# Side-chain substitutions in a minibinder against a clostridial GIY-YIG nuclease family protein

The target is a GIY-YIG nuclease family protein from *Clostridium*.

Target sequence: MNIKSYFFNVNTFTEKLIEENLSEFVEYSLEILPEFNGVYFIYKKDTEDLMFIGSTSGSGNLKNKLLESIMPEYVSETFKNKVMEDVFKTTSWVENEIGEENKNIEYIGKVIEYIKSNYKLKFLLLPNEVEENEVLLVEKACISLKKPIYNVP

Starting binder: QDAEEILEYLIFVVYFNFENPELKKLALRTYLSMLKIQEELDDGEDEEELEEKIEDVLEDLLEQVAEVIEEEQ

Predicted complex (target, then binder):
């Protein structure tokens, strides 16, 4: 028997889970972001293209995880870096001029305002008893099925 | 194959068609177990060993579903 046939049904479960339980669109707003464990889906507002899938991990929750995408001190955060590459055509902070720290702060502010203005979210909330490693497995399954633009190498 | 049909029945039908919270928990737990085995397969673990794990997961699910149904009678 082919072991892959068992996983066809598992992948269909993932499709159904998304189809039945994915939230409606919400704006980037810290006040309404969920504090539960789950998988988040980031879309471009104008095209509704699915750009990125991520999840909570460890002691974090969706609100804290999404804060990383819009906080200046989290310069290496994956989604923010992909927006920098895609929209701003750079993957690094400017390092070559004296006083560039102020320009970096202004630049990051522009990236963050772009994210808040041009992307929107959906959530796949998972029960609290689902462990961190299990949330990561669901995330991986969602990425494999949906192939979001920023998650594909 | 009978194991594949049992997995499909229990995961899909139980989780999405029944309002029983305990059965939904069992189906979700089984799904998560299968995702873990899928990761182990992707990591290159021995397929025969993983097939035994899948059979154990399904046997456990069937026993627990039977217990939930019996308790409701």
């Amino acid at each position: 028997m082919n072991i892959k046939s068992y996983f066809f049904n598992v992948n269909t479960f993932t499709e159904k889970l998304i189809e039945e339980n994915l939230s409606e669109f919400v704006e980037y707003s810290l006040e309404i972001l969920p504090e539960f464990n789950g998988v988040y889906f980031i879309y471009k507002k104008d095209t509704e293209d699915l750009m990125f899938i991520g999840s909570t991990s460890g002691s974090g929750n969706l609100k804290n995880k999404l804060l990383e995408s819009i906080m200046p001190e989290y310069v290496s955060e994956t989604f923010k870096n992909k927006v920098m590459e895609d929209v701003f055509k750079t993957t690094s902070w400017v390092e070559n001029e004296i006083g560039e720290e102020n320009k970096n702060i202004e630049y990051i502010g522009k990236v963050i305002e772009y994210i808040k203005s041009n992307y929107k979210l959906k959530f796949l909330l998972l029960p609290n008893e689902v462990e961190e490693n299990e949330v990561l497995l669901v995330e991986k399954a969602c990425i494999s099925l949906k192939k979001p633009i920023y998650n594909v190498p | 194959q009978d194991a594949e049909e049992i997995l499909e029945y229990l995961i899909f039908v139980v989780y999405f068609n029944f309002e029983n919270p305990e059965l939904k928990k069992l189906a979700l737990r089984t799904y998560l177990s299968m995702l873990k085995i899928q990761e182990e397969l992707d990591d290159g673990e021995d397929e025969e060993e993983l097939e035994e794990k899948i059979e154990d997961v399904l046997e456990d699910l069937l026993e627990q579903v039977a217990e939930v149904i019996e308790e409701e009678q």

All structures and outcomes described here are computed predictions of the interface, not measurements.

## 1. Position 4

It would seem that E to R at position 4 leaves predicted affinity where it was. In the binder's first helix, E4 touches the target's S5 and forms a backbone hydrogen bond with N9. Arginine keeps no steady contact, so these interactions appear dispensable.

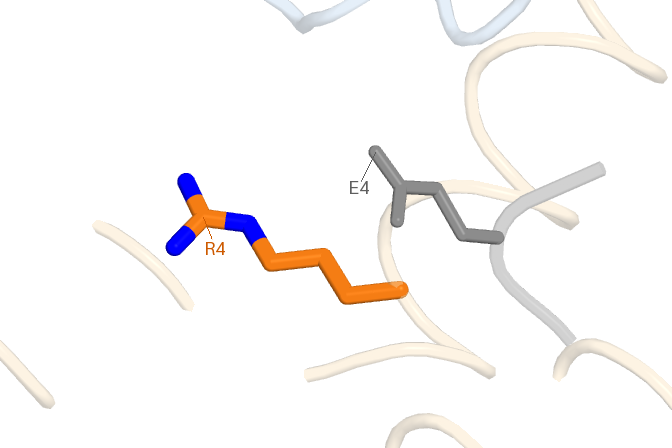
E to R at position 4, with no target residue near enough to draw; close-ups show old side chains in gray, new ones in orange and target residues in blue. These views use one predicted model apiece and draw its polar contacts as dashes; a bond that most other predictions lack is treated as absent in the text.

## 2. Positions 12 and 29

Carrying F to A at position 12 and R to N at position 29, the binder is expected to attach much less firmly. F12 lies against the target's T12 and F13, while R29, in the second helix, has no steady partner. The variant cannot be placed reliably. Alanine removes a large hydrophobic surface, but either substitution could be responsible.

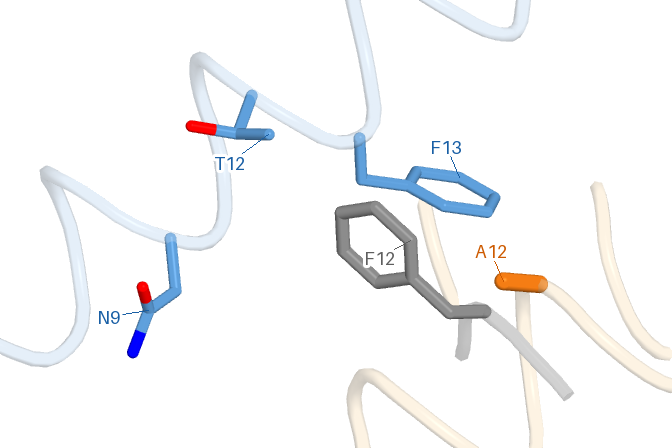
F to A at position 12, beside target N9, T12 and F13.

## 3. Positions 1 and 11

Q to M at position 1 with I to V at position 11 gives a binder predicted to match the current lead. The terminal residue loses only a glancing contact with target M1. The smaller valine still reaches target F13, apparently preserving the hydrophobic contact, and binder K25 gains a salt bridge to target E129.

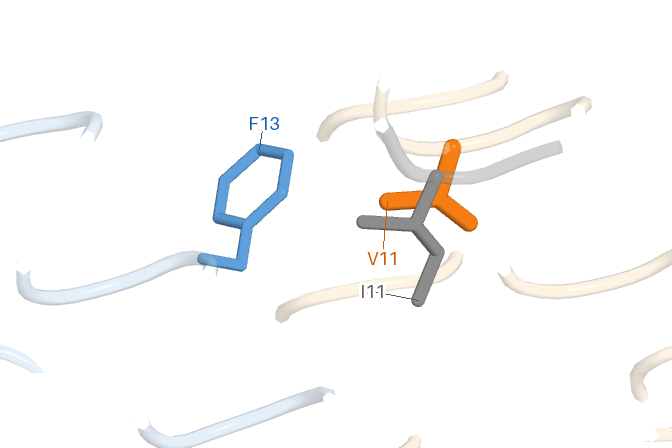
I to V at position 11, beside target F13.

## 4. Positions 15 and 39

Y to N at position 15 and E to D at position 39 seem to leave modelled affinity unchanged. Y15 covers the target's F13 and L17, whereas asparagine only grazes K16. Aspartate retains the contact with target L137 and adds a salt bridge to K140, so a gain there may offset the lost ring.

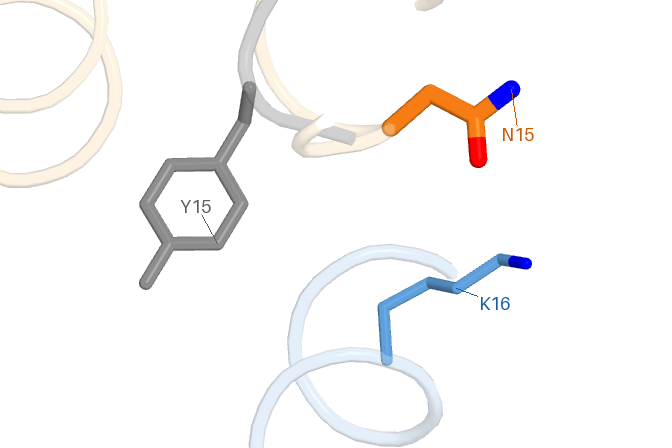
Y to N at position 15 near target K16, with the old binder superposed on the new pose.

## 5. Positions 1 and 35

With Q to E at position 1 and L to Y at position 35, the binder is predicted to hold far more weakly. Residue 1 remains peripheral. L35, in the second helix, sits among the target's V10, L137 and V138; tyrosine leaves V138 and extends to K140 and A141. Binder A3 and L7 also lose target Y6, suggesting that the bulky ring disturbs the wider fit.

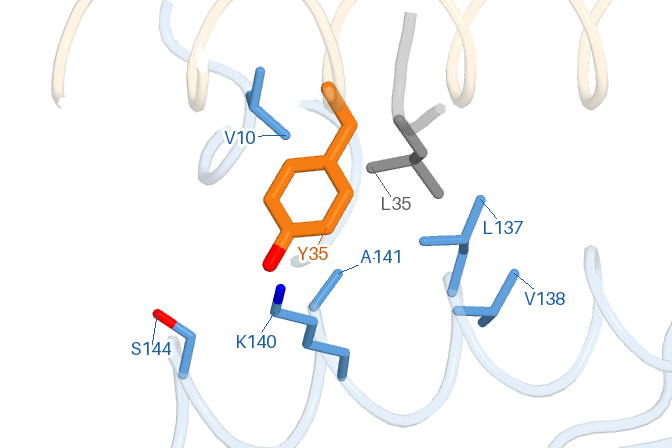
L to Y at position 35, among target V10, L137, V138, K140 and A141.

## 6. Positions 31 and 32

Y to L at position 31 with L to Y at position 32 yields a far poorer predicted binder, with no dependable pose. Y31 contacts the target's V10, F13 and T14 and hydrogen-bonds to T14, which a leucine side chain cannot do. L32 rests on target V130 and E134, where tyrosine may be too large. The two effects cannot be separated.

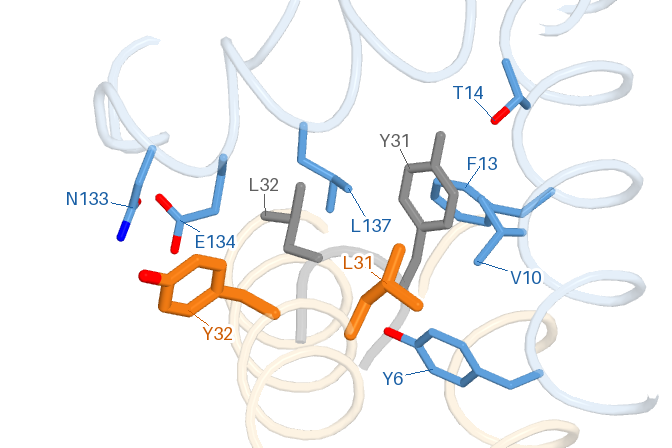
Y to L at position 31 and L to Y at position 32, near target V10, F13, T14 and E134.

## 7. Position 35

On its own, L to F at position 35 appears to lower predicted affinity. Like tyrosine, phenylalanine exchanges target V138 for K140 and A141, and binder L32 and M34 lose target V130 and V10, respectively. Since this ring has no hydroxyl, the likely difficulty is shape: the site seems to suit a branched aliphatic group.

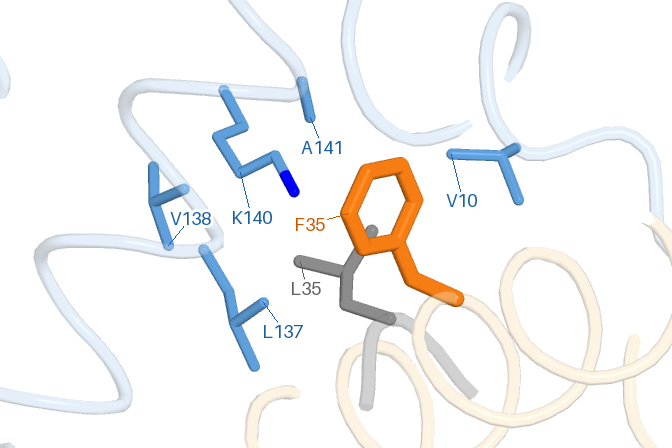
L to F at position 35, among target V10, L137, V138, K140 and A141.

## 8. Positions 15 and 29

Carrying Y to V at position 15 and R to N at position 29, the binder is expected to attach much more loosely. Valine loses the target's F13 and L17, and residue 29 has no steady contact before or after. The ring's removal was tolerated in variant 4, so suspicion falls on N29, shared with variant 2, although the contacts do not show why.

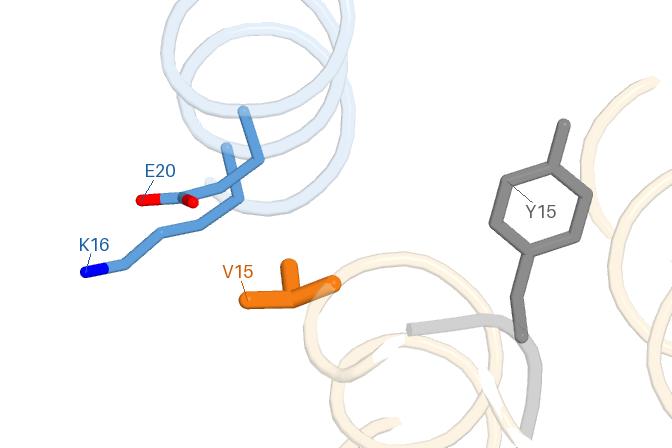
Y to V at position 15 near target K16 and E20, with the old binder superposed on the new pose.

## 9. Positions 25 and 32

K to S at position 25 with L to A at position 32 is predicted to fall far below the current lead, and its placement is uncertain. K25 only brushes target E129, whereas L32 lies against V130 and E134. Alanine may leave a gap there, though neither substitution is tested alone.

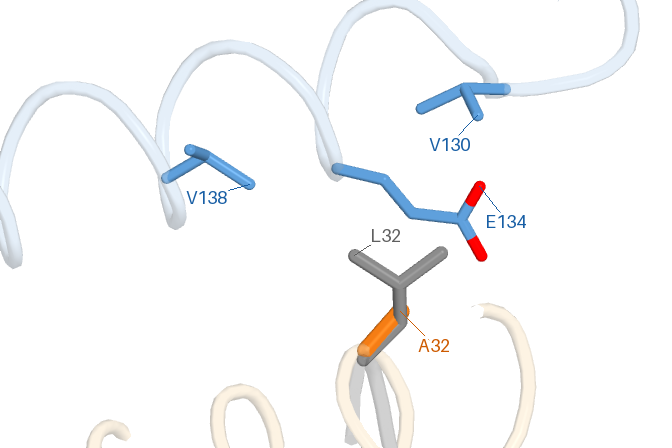
L to A at position 32 near target V130, E134 and V138, superposed on the earlier pose.

## 10. Positions 37 and 39

It would seem that I to G at position 37 and E to R at position 39 sharply reduce predicted affinity. I37 meets target F7 and E39 meets L137, but no reliable pose emerges for the variant. Glycine removes a hydrophobic side chain and tends to destabilize helices, while arginine brings positive charge near target K140. Either could contribute.

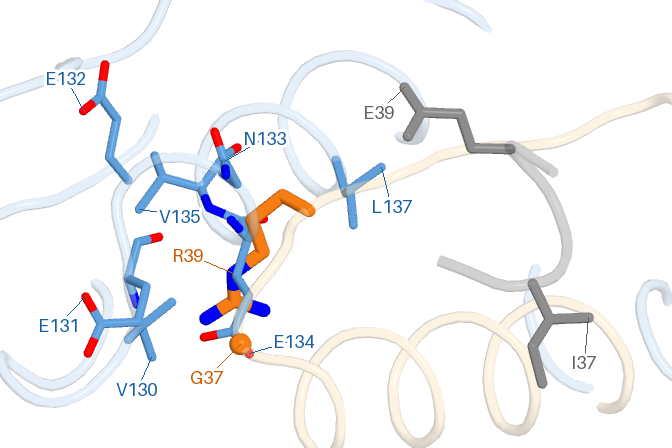
E to R at position 39 and I to G at position 37, with target V130 to V135 and L137, superposed on the earlier pose.

## 11. Position 12

Carrying F to I at position 12, the binder is expected to attach more firmly. Isoleucine keeps the target's T12 and F13 and also reaches K16, while contact with target Y6 passes from binder A3 to E4. A compact, branched hydrophobe probably fits this helical surface better than a flat ring. This variant becomes the current lead.

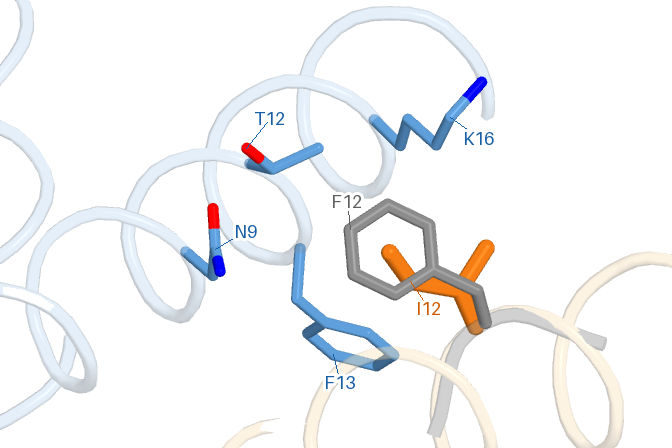
F to I at position 12, beside target N9, T12, F13 and K16.

## 12. Positions 15 and 34

Y to F at position 15 with M to L at position 34 makes a far weaker predicted binder, whose pose is unresolved. In the current lead, Y15 contacts target F13 and L17, and M34 contacts Y6 and V10. Both substitutions are conservative. Leucine may fit less readily than flexible methionine, but the contacts do not establish a cause.

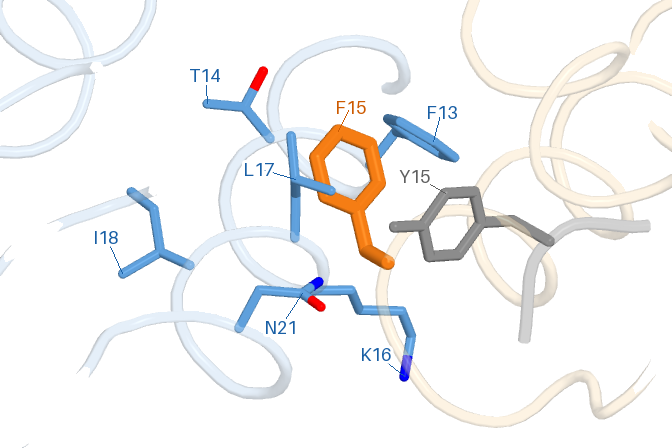
Y to F at position 15 near target F13, K16 and L17, superposed on the earlier pose.

## 13. Positions 29 and 35

R to M at position 29 and L to K at position 35 appear to lower modelled affinity greatly, leaving no trustworthy pose. In the current lead, R29 forms a salt bridge with target E134, which methionine cannot maintain. Lysine, meanwhile, would put a charge among the target's hydrophobic V10, L137 and V138. Both are plausible liabilities.

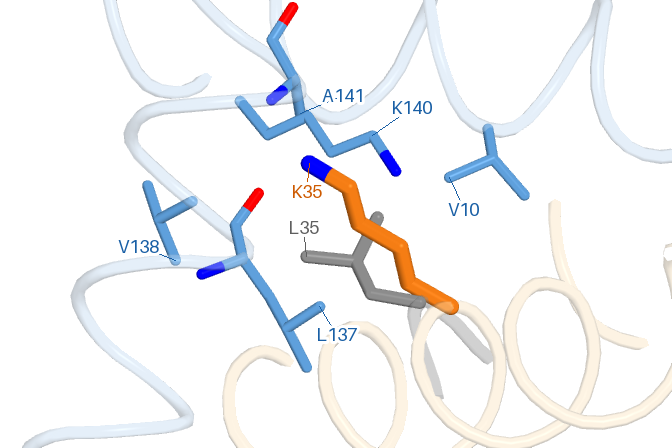
L to K at position 35 among target V10, L137 and V138, superposed on the earlier pose.

## 14. Positions 25 and 42

With K to E at position 25 and D to Y at position 42, the binder is predicted to hold less firmly. K25 and D42 lightly touch the oppositely charged target residues E129 and K140, respectively, and neither replacement keeps a steady contact. Weaker electrostatic attraction may be responsible, although binder E8 also loses its hydrogen bond to target N9.

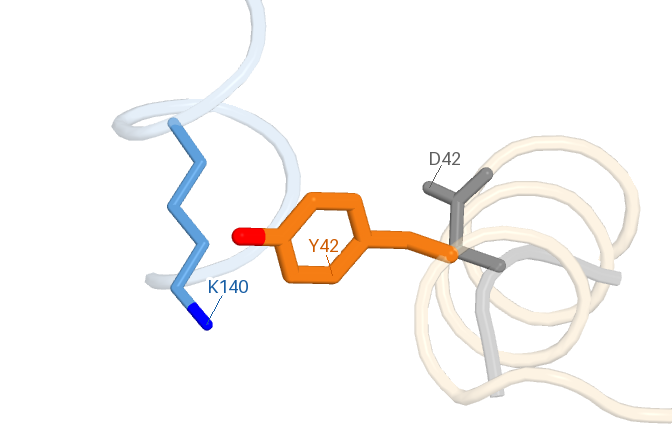
D to Y at position 42, near target K140.

## 15. Position 29

R to H at position 29 gives a binder predicted to be far poorer than the current lead. Its placement is unreliable. Histidine is shorter and mostly uncharged at neutral pH, so it probably cannot replace arginine's salt bridge to target E134. This single substitution shows that position 29 matters in its own right.

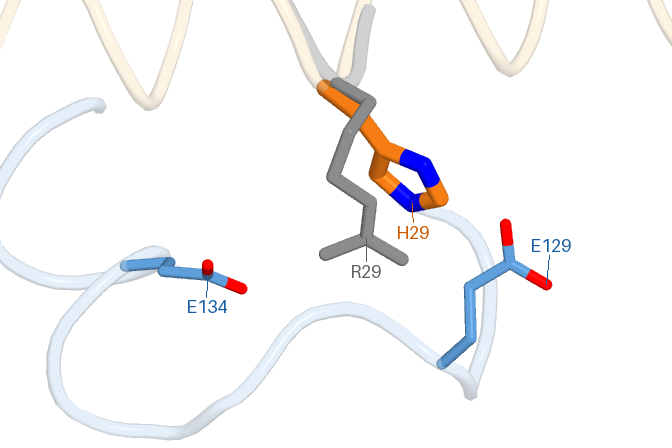
R to H at position 29 near target E129 and E134, superposed on the earlier pose.

## 16. Position 39

It would seem that E to L at position 39 leaves predicted affinity about the same. Glutamate rests against target L137, whereas leucine only skims L137 and K140. Small gains and losses occur elsewhere, and the position apparently requires no negative charge.

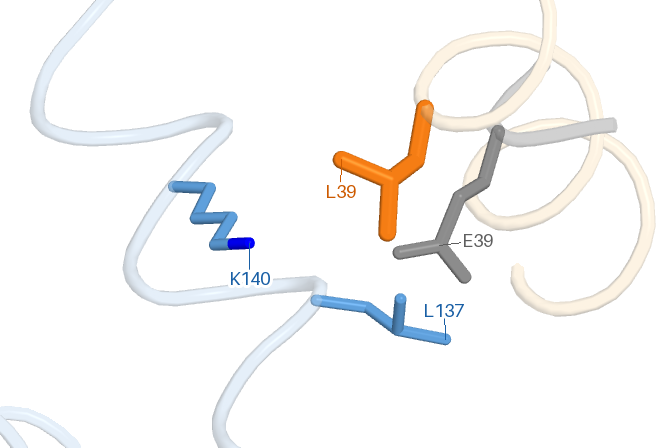
E to L at position 39, near target L137 and K140.

## 17. Positions 8 and 28

Carrying E to M at position 8 and L to F at position 28, the binder is expected to attach more firmly. Methionine stays against target N9 but gives up glutamate's hydrogen bond to it and the contact with Y6. L28 reaches only target P127, whereas phenylalanine spans F13, L17, P127 and V130, joining a target helix to a loop. Binder Q38 also gains a hydrogen bond to target N11. Filling this hydrophobic site is a plausible explanation, though neither substitution is isolated. Both enter the current lead.

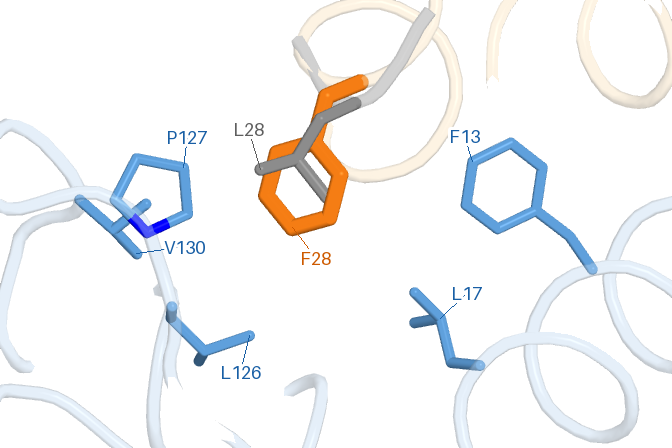
L to F at position 28, among target F13, L17, L126, P127 and V130.

## 18. Position 29

R to N at position 29 produces a far poorer predicted binder than the current lead. The salt bridge to target E134 disappears and the pose shifts, with binder I12, Y31 and L32 losing target N9, L17 and V130, respectively. Arginine's length and charge may help orient the binder. This substitution could also account for variants 2 and 8, although no steady bridge is seen in their parent.

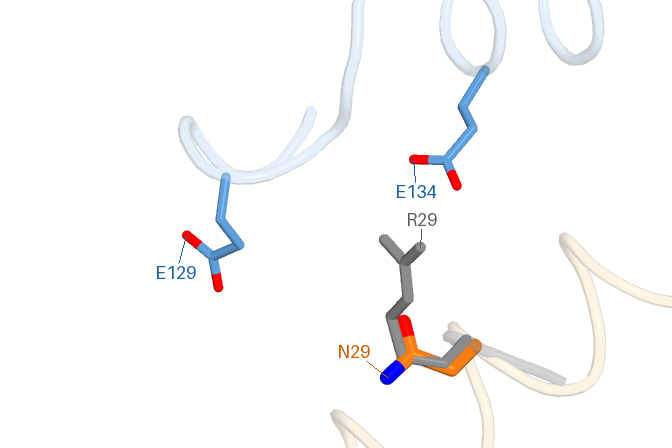
R to N at position 29, near target E129 and E134.

## What the target asks of a binder

The best design is variant 17, which combines F to I at position 12, E to M at position 8 and L to F at position 28. Its interface is modelled with confidence, and it is predicted to bind far better than the starting design.

Final binder: QDAEEILMYLIIVVYFNFENPELKKLAFRTYLSMLKIQEELDDGEDEEELEEKIEDVLEDLLEQVAEVIEEEQ

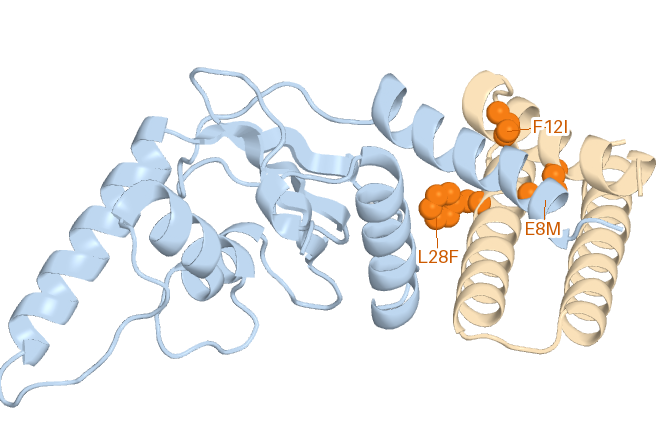
The final complex, with the target in pale blue, the binder in pale orange and the substituted side chains as orange spheres.

The predictions favor hydrophobic side chains matched to the shape of each site. The binder needs a branched aliphatic residue at position 12, against target T12, F13 and K16, and leucine at 35, among target V10, L137 and V138. A ring at 28, spanning target F13, L17, P127 and V130, is favored in combination with methionine at 8. Binder Y31, L32, M34 and I37 also line the interface and are best retained, although each is altered only in a pair.

The clearest polar preference is for arginine at binder position 29, opposite target E134. Positions 4 and 39 are more permissive, and valine is tolerated at 11. The predictions argue against replacing R29 or putting a ring at 35 and, less conclusively, against burying a charge at 35, trimming 12 or 32 to alanine, placing glycine at 37, or removing the complementary charges at 25 and 42.